Tuning a nanobody loop against an HdeA/HdeB family protein

The starting design is a nanobody that meets its target, an HdeA/HdeB family protein from Albimonas, through its CDR3 loop. The target sequence may represent just one domain. All structures and binding effects here are inferred by computation, not observed.

Target: MKRAIAMMTGALLALPAAAQAQSDAQDDMAAKVRSLALAIGNAYACTPEDGRTTFKEEAHHLFDLIVQDVGSDLAFLYATGVGYGSAVEASEIDCPAMLEQWEGIRTDYDLKAEE

Starting nanobody: QVQLQESGGGLVQAGGSLRLSCAASGGTLSTYDVAWFRQAPGKAREFAAGISASDGSTDYEDSVKGRFTISRDNAKNTMYLQMNSLKPEDTAVYYCAAAPPIGPHLWRITSFWDYWGKGTQVTVSS

Predicted complex (target, then binder):
């Protein structure tokens, strides 16, 4: 039995201008979500242990808002970005600045969990 | 690059009205979410009102709901904020902002807005 090896030459198709513009806008939102998530994670690393359960609940409420407006793929980037930022050593973080940014988000969105 | 220019600020007595305008150049506002933010002395910048590019839906900060109305005129490439029943607590620098669609649940995140005006002062005397 002879085996035939077929060589396939593929043509690279350039994305049309409209598709590339939409791809650039998606990349811009992903960068915004990642930057926000890293800052929130840094604020978590700065949070004393007795505030961390509340912090996690509030960050989860913001995740729901992200899913609603920009979808589950960007919400996944949010979740992983928060995790990454939370692993940074607090001594390497400008904690007053990060906590101030988080307090602004908490207040603007009334994220405080009901008890 | 979109450039935004606010106008219409000034001094007004409590109970009065002002209409702010935000004119865009270097691009069109019709495909952007647009919002007004304000910053009172000694406070952080806060969301006041927004309007969606996609369906024209609006949202307002609770303290201005029923008194402020955001609108846009795509033919003039301009956004407006009608402010009625003004209170001394409304004293602030008002900024317009624009970005590709964000979504109304995320409008309060200031880092998501790409283009900002320089601000116009509104002062409400008692």
């Amino acid at each position: 039995m002879k085996r035939a090896i077929a060589m396939m030459t593929g043509a690279l198709l350039a994305l049309p201008a409209a598709a590339q513009a939409q791809s650039d806008a998606q990349d811009d939102m992903a960068a915004k979500v990642r930057s926000l998530a890293l800052a929130i994670g840094n604020a978590y690393a700065c949070t004393p242990e007795d505030g961390r359960t509340t912090f996690k609940e509030e960050a989860h409420h913001l995740f729901d808002l992200i899913v609603q407006d920009v979808g589950s793929d960007l919400a996944f980037l949010y979740a992983t970005g928060v995790g990454y930022g939370s692993a940074v050593e607090a001594s390497e973080i400008d904690c007053p600045a990060m906590l101030e940014q988080w307090e602004g988000i908490r207040t603007d969105y009334d994220l405080k969990a009901e008890e | 690059q979109v450039q935004l220019q606010e106008s219409g600020g000034g001094l007004v007595q409590a109970g009065g009205s002002l209409r702010l305008s935000c004119a865009a150049s270097g691009g069109t506002l019709s495909t952007y979410d647009v919002a007004w933010f304000r910053q009172a002395p000694g406070k952080a910048r806060e969301f006041a009102a927004g309007i969606s590019a996609s369906d024209g839906s609006t949202d307002y900060e609770d303290s201005v709901k029923g008194r402020f109305t955001i609108s846009r005129d795509n033919a003039k490439n301009t956004m407006y904020l009608q402010m009625n029943s003004l209170k001394p607590e409304d004293t602030a620098v008002y900024y317009c902002a624009a970005a590709p669609p964000i979504g109304p649940h995320l409008w309060r995140i200031t880092s998501f807005w790409d283009y900002w005006g320089k601000g116009t002062q509104v002062t409400v005397s008692s």

Numbering runs sequentially along each chain, without an antibody scheme. The binder's His105 and Leu106 sit where a target helix runs into a loop, around Leu65 to Val70. Its Arg108 and Ile109 lie against the target's Tyr109, while its Phe112 and Asp114 face the helix carrying Lys32. Each round mutates the best design so far and is compared with it.

What do G103K and D114V do? The binder's Gly103 grazes the target's Asp69, and its Asp114 forms a salt bridge with Lys32.

Prediction: a large loss, with no reliable binding pose. Valine cannot pair with the target's lysine, and replacing glycine may restrict the loop.

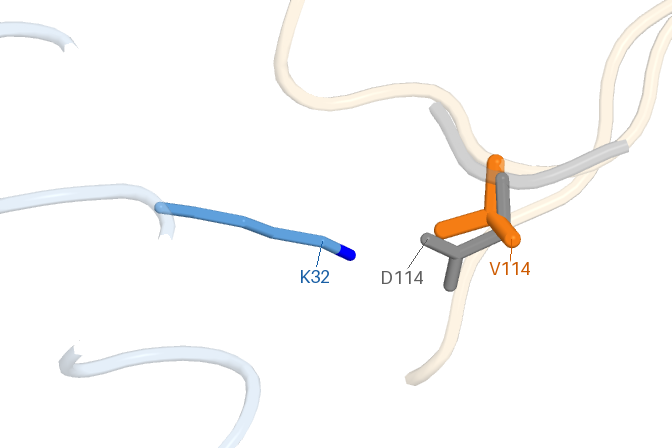
D114V near the target's Lys32, overlaid on the earlier pose, with the old side chain gray, the new one orange and target residues blue. Only one of the repeated predictions is pictured each time, with dashes for its possible hydrogen bonds; some don't hold up in repeat predictions, and the text doesn't count them.

How about P101A with F112L? The binder's Pro101 brushes the target's Met29, and its Phe112 rests against Met29, Lys32, Val33 and Leu36.

Prediction: the variant is predicted to bind far worse. Leu112 reaches only the target's Lys32, Ala101 skims Val70, and the binder's His105 no longer leans on Gln68. Leucine is probably too small for this largely hydrophobic patch, though losing proline may also matter.

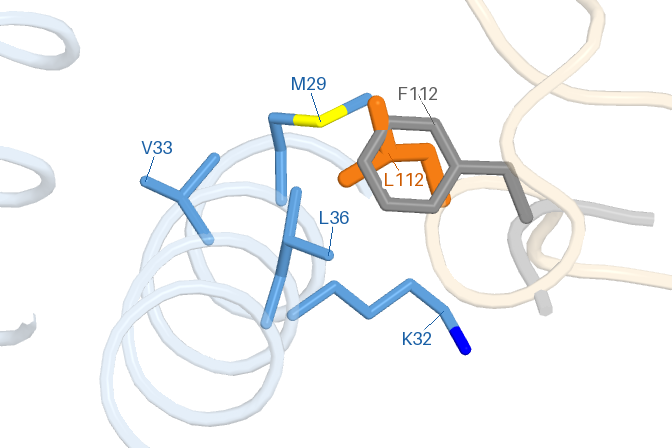
F112L beside the target's Met29, Lys32, Val33 and Leu36.

What follows from A53G and R108K? The binder's Ala53, in CDR2, has no lasting target contact, while its Arg108 lies against the target's Asp108 and Tyr109.

Prediction: predicted affinity rises, and both mutations carry forward. Lys108 keeps those contacts and adds a hydrogen bond to the backbone of the target's Asp108. That bond is a plausible cause, although Gly53, still away from the target, could act indirectly.

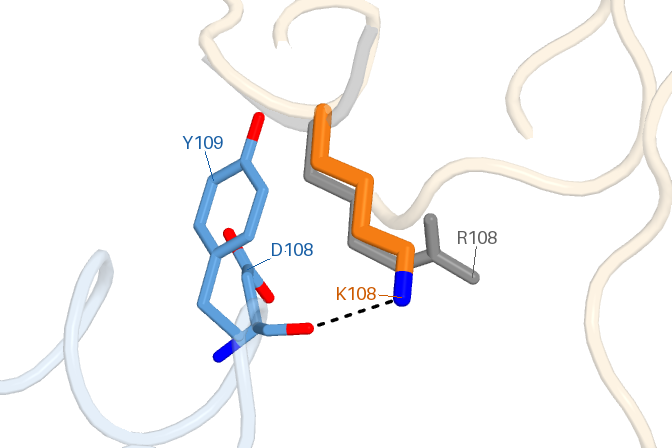
R108K with the target's Asp108 and Tyr109.

Next, what of P104D and F112W? The binder's Pro104 only skims the target's Asp69, and its Phe112 covers the patch from Met29 to Leu36.

Prediction: the pair is predicted to be strongly deleterious, and the complex cannot be modelled with confidence. An aspartate near the target's Asp69 may be repelled, and tryptophan may crowd the patch.

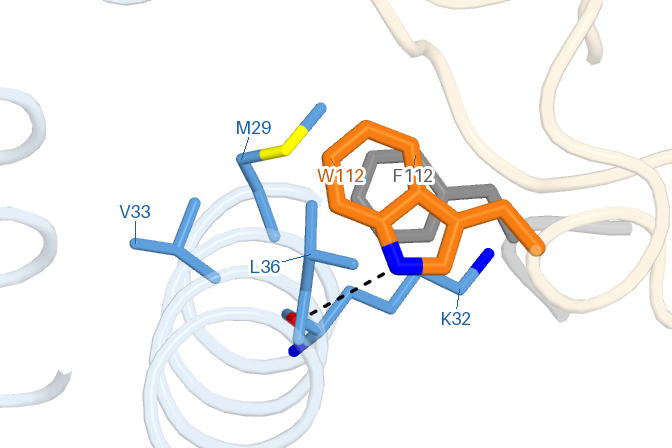
F112W among the target's Met29, Lys32, Val33 and Leu36.

And if F112W, at that same patch, comes with P104Y, again replacing the proline by the target's Asp69?

Prediction: predicted affinity falls sharply. Trp112 keeps the phenylalanine's contacts and adds a hydrogen bond to the target's Lys32 backbone. Tyr104 stays peripheral, and the binder's Leu106 loses the target's Val70. These contacts hardly explain so large a drop.

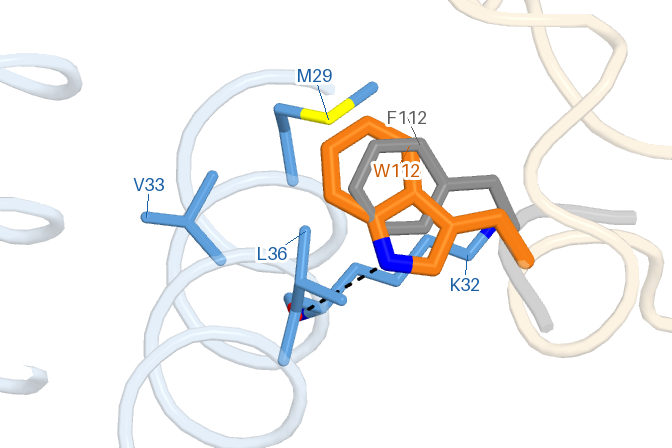
F112W against the target's Met29, Lys32, Val33 and Leu36.

What happens with I102N and P104T? The binder's Ile102 rests on the target's Met29, and its Pro104 borders Asp69.

Prediction: a large predicted loss. Asn102 still meets Met29, and the backbone of Thr104 bonds to Asp69. However, the binder's His105 loses its hydrogen bond to the target's Gln68, and its Leu106 loses Leu65 and a backbone bond to Asp69. The proline may help hold these neighbors in place.

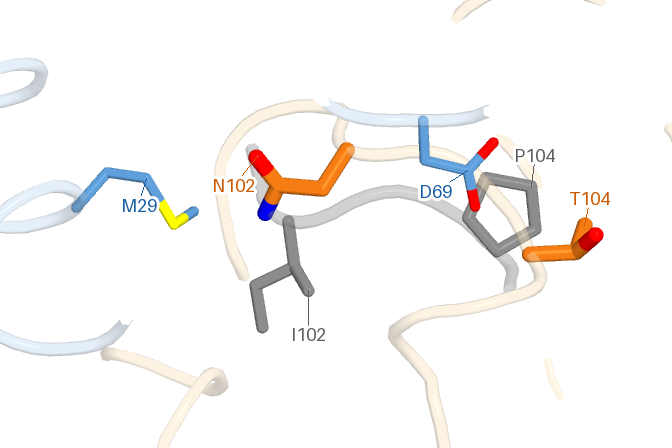
I102N and P104T with the target's Met29 and Asp69.

How do W107V and I109Y fare? The binder's Trp107 grazes the target's Tyr109, and its Ile109 sits against Leu36 and Tyr109.

Prediction: binding is predicted to be much worse, with no dependable pose. Tyrosine may be too bulky here, or the tryptophan may support the loop's shape.

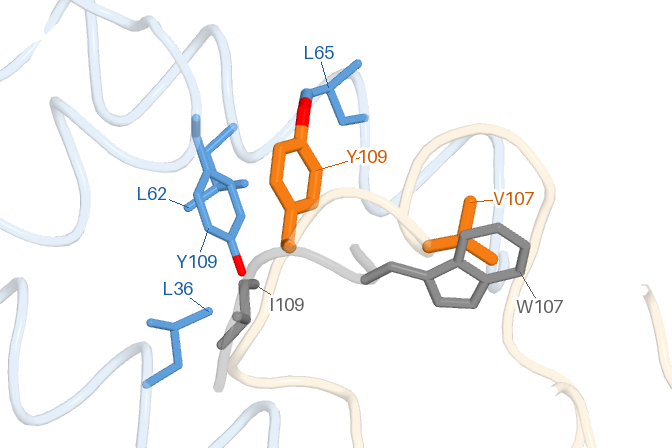
I109Y and W107V near the target's Leu36, Leu62, Leu65 and Tyr109.

What about I102D with K108R? The binder's Ile102 touches the target's Met29, and its Lys108 bonds to the backbone of the target's Asp108.

Prediction: predicted affinity drops steeply, and the placement becomes uncertain. Arginine was compatible with the starting pose, so suspicion falls more on the charge introduced beside the target's hydrophobic Met29.

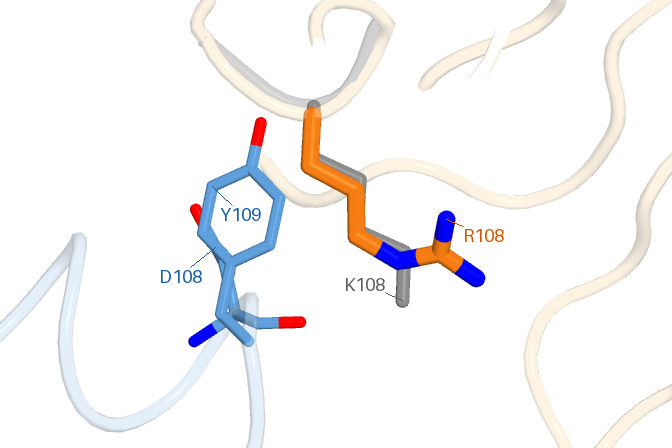
K108R beside the target's Asp108 and Tyr109.

What comes of L106I and I109F? The binder's Leu106 contacts the target's Leu65, Ile66, Asp69 and Val70, and its Ile109 contacts Leu36 and Tyr109.

Prediction: strongly deleterious, with no convincing pose. Both positions remain hydrophobic, so the trouble is probably shape, whether earlier branching at 106 or a ring at 109.

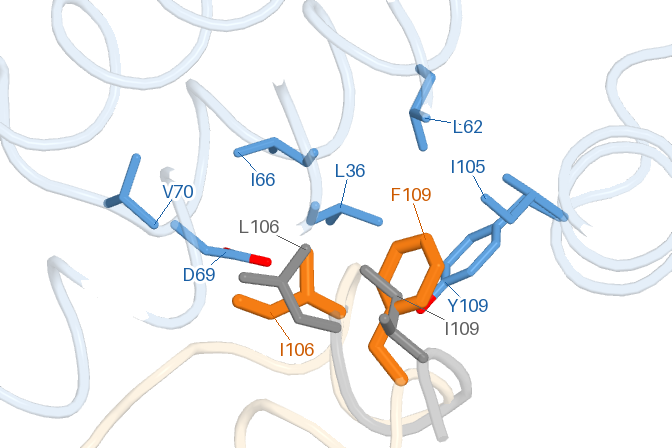
L106I and I109F amid the target's Leu36, Leu62, Ile66, Asp69, Val70, Ile105 and Tyr109.

How does the design respond to I102H and I109L? These binder isoleucines touch the target's Met29 and its Leu36 and Tyr109, respectively.

Prediction: the pair is predicted to be about neutral and is not kept. His102 retains Met29, while Leu109 trades the target's Leu36 for Ile105 and keeps Tyr109. Similar packing may explain the tie.

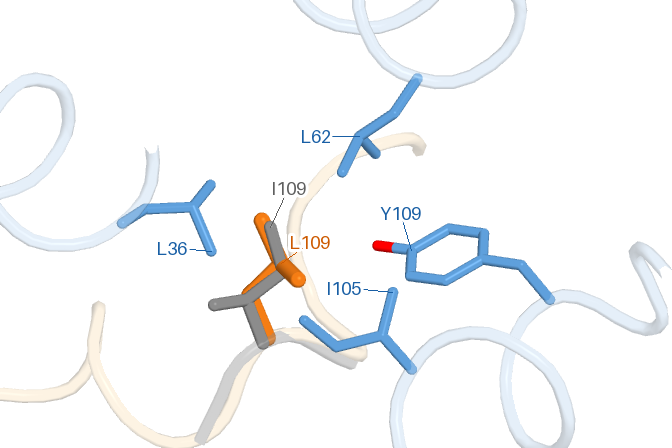
I109L with the target's Leu36, Leu62, Ile105 and Tyr109.

What do I102T and L106W bring? The binder's Ile102 lies on the target's Met29, and its Leu106 nestles by Ile66 and Val70.

Prediction: a large loss, leaving no trustworthy pose. Tryptophan may not fit the leucine's space, and threonine offers the methionine less hydrophobic surface.

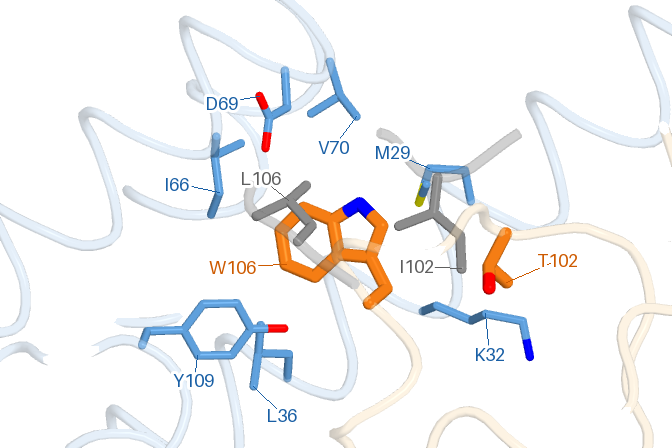
L106W and I102T near the target's Met29, Lys32, Leu36, Ile66, Asp69, Val70 and Tyr109.

What about H105N with L106R? The binder's His105 touches the target's Leu65 and hydrogen-bonds to Gln68 and Asp69, while its Leu106 contacts Leu65, Ile66, Asp69 and Val70.

Prediction: this variant is predicted to bind better and becomes the best design so far. Arg106 forms a salt bridge with the target's Asp69, bonds to the Ile66 backbone and lies along Met29 and Ile66. Asn105 bonds to Asp69 and the Leu65 backbone. The binder's Ile109 gains Ile66, though its Lys108 loses a backbone bond to the target's Tyr109. Arginine plausibly suits this spot by combining a greasy stem with a charged tip, but neither mutation is tested alone.

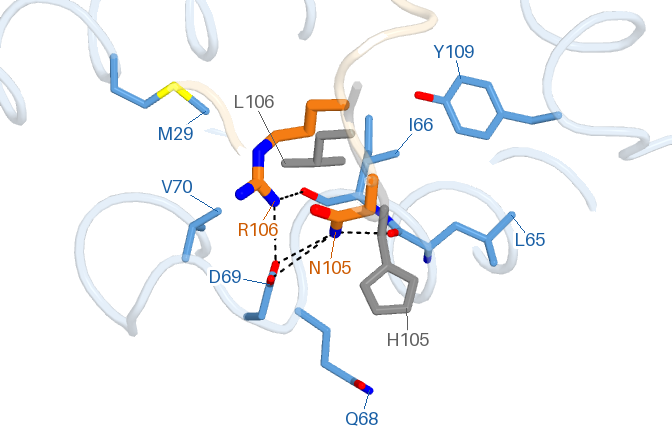
L106R and H105N with the target's Met29, Leu65, Ile66, Gln68, Asp69, Val70 and Tyr109.

Where do R106V and D114S lead? The binder's Arg106 and Asp114 form salt bridges with the target's Asp69 and Lys32, respectively.

Prediction: predicted affinity falls a long way, and the pose shifts. Val106 meets the target's Ile66 and Val70, and Ser114 only brushes Lys32. The binder's Asn105 gains contacts, but its Ile109 loses Ile66 and its Phe112 loses a backbone bond to Lys32. Removing both salt bridges is the likely cause.

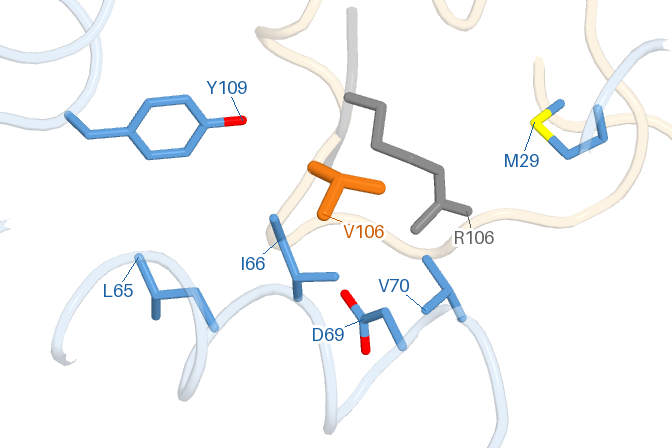
R106V by the target's Met29, Leu65, Ile66, Asp69, Val70 and Tyr109.

How do P100M and F112E play out? The binder's Pro100 lightly contacts the target's Asp28 and Lys32, and its Phe112 covers the neighboring hydrophobic patch.

Prediction: binding is predicted to be far worse, with no settled pose. Glutamate is probably costly to bury here, and methionine may loosen the loop.

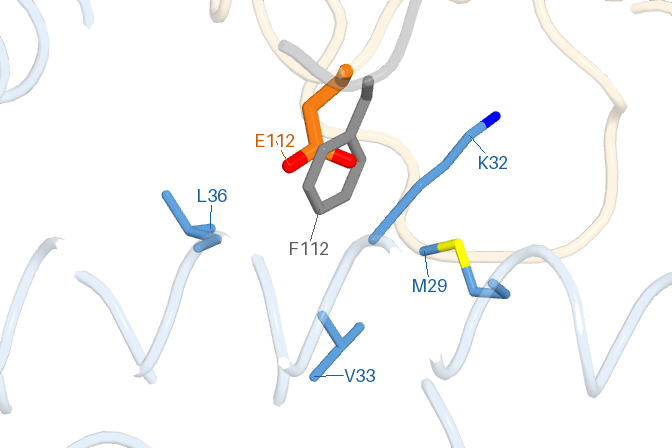
F112E overlaid on the earlier pose, near the target's Met29, Lys32, Val33 and Leu36.

What is the effect of W107I and K108M? The binder's Trp107 skims the target's Tyr109, and its Lys108 bonds to the target's Asp108 backbone.

Prediction: a large predicted loss, with the pose left in doubt. Methionine cannot donate that hydrogen bond, and the loop may again miss its tryptophan.

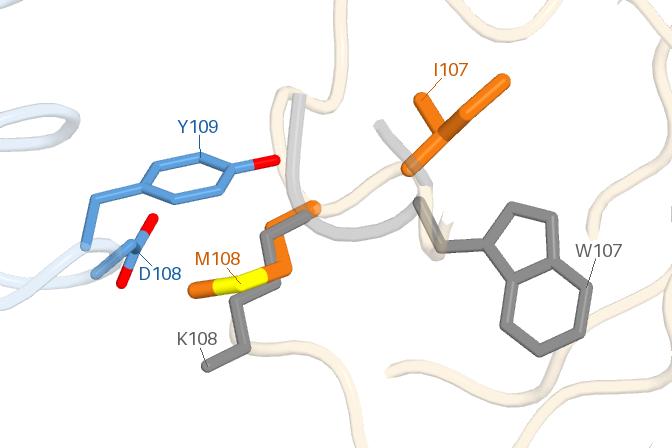
K108M and W107I overlaid on the earlier pose, by the target's Asp108 and Tyr109.

What about R106L with I109L? The binder's Arg106 pairs with the target's Asp69, and its Ile109 touches Leu36, Ile66 and Tyr109.

Prediction: the variant is predicted to bind worse. Leu106 recovers its original contacts and Asn105 gains some, but the salt bridge is gone and Leu109 keeps only the target's Tyr109. Since I109L was part of a neutral pair earlier, this points tentatively to the arginine's value.

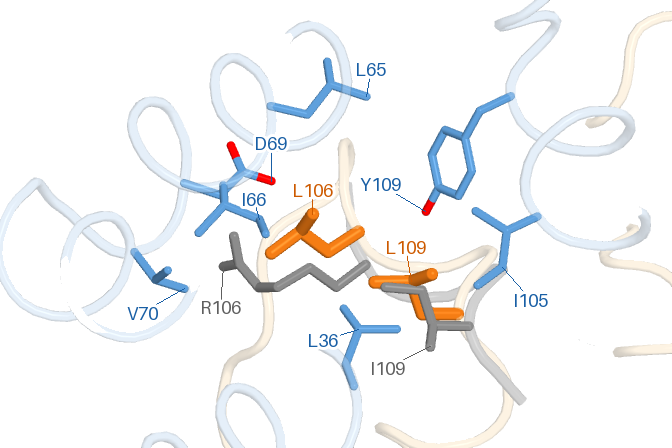
R106L and I109L with the target's Leu36, Leu65, Ile66, Asp69, Val70, Ile105 and Tyr109.

What do R106Y and D114R do? The binder's Arg106 and Asp114 again start out paired with the target's Asp69 and Lys32.

Prediction: strongly deleterious, with no credible pose. Neither replacement can preserve its salt bridge, and Arg114 probably repels the target's lysine.

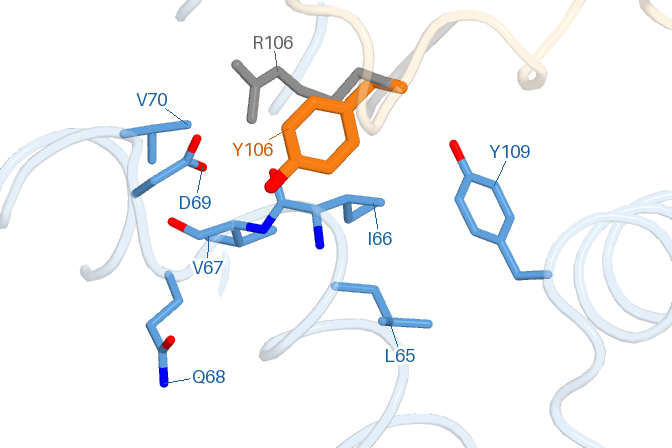
R106Y overlaid on the earlier pose, beside the target's Leu65 through Val70 and Tyr109.

The best design overall carries A53G, H105N, L106R and R108K. It is predicted to bind better than the start, with a confidently modelled interface.

Final nanobody: QVQLQESGGGLVQAGGSLRLSCAASGGTLSTYDVAWFRQAPGKAREFAAGISGSDGSTDYEDSVKGRFTISRDNAKNTMYLQMNSLKPEDTAVYYCAAAPPIGPNRWKITSFWDYWGKGTQVTVSS

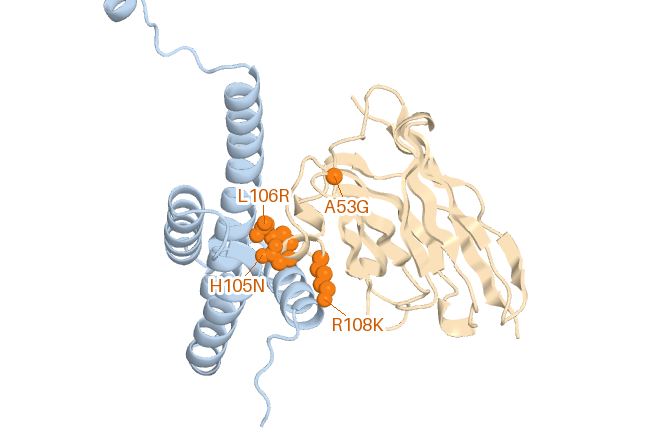
The final complex, with the target pale blue, the binder pale orange and side chains that differ from the start as orange spheres.

For this target, the predictions favor hydrophobic packing flanked by matched charges, all supplied by CDR3. On the binder, that means phenylalanine at 112 for the target's Met29, Val33 and Leu36, an aliphatic side chain at 109 for Tyr109, and an uncharged, fairly large one at 102 for Met29. They favor arginine at 106 and asparagine at 105 facing the target's Asp69, aspartate at 114 facing Lys32, and lysine at 108 reaching the target's Asp108 backbone.

They disfavor aromatic rings at binder positions 106 and 109, acids at 102, 104 and 112, and removing either salt bridge. Variants that replace the loop's prolines, Gly103 or Trp107 are also predicted to bind far worse, even though those residues hardly contact the target. Because mutations always come in pairs, each of these preferences remains an inference.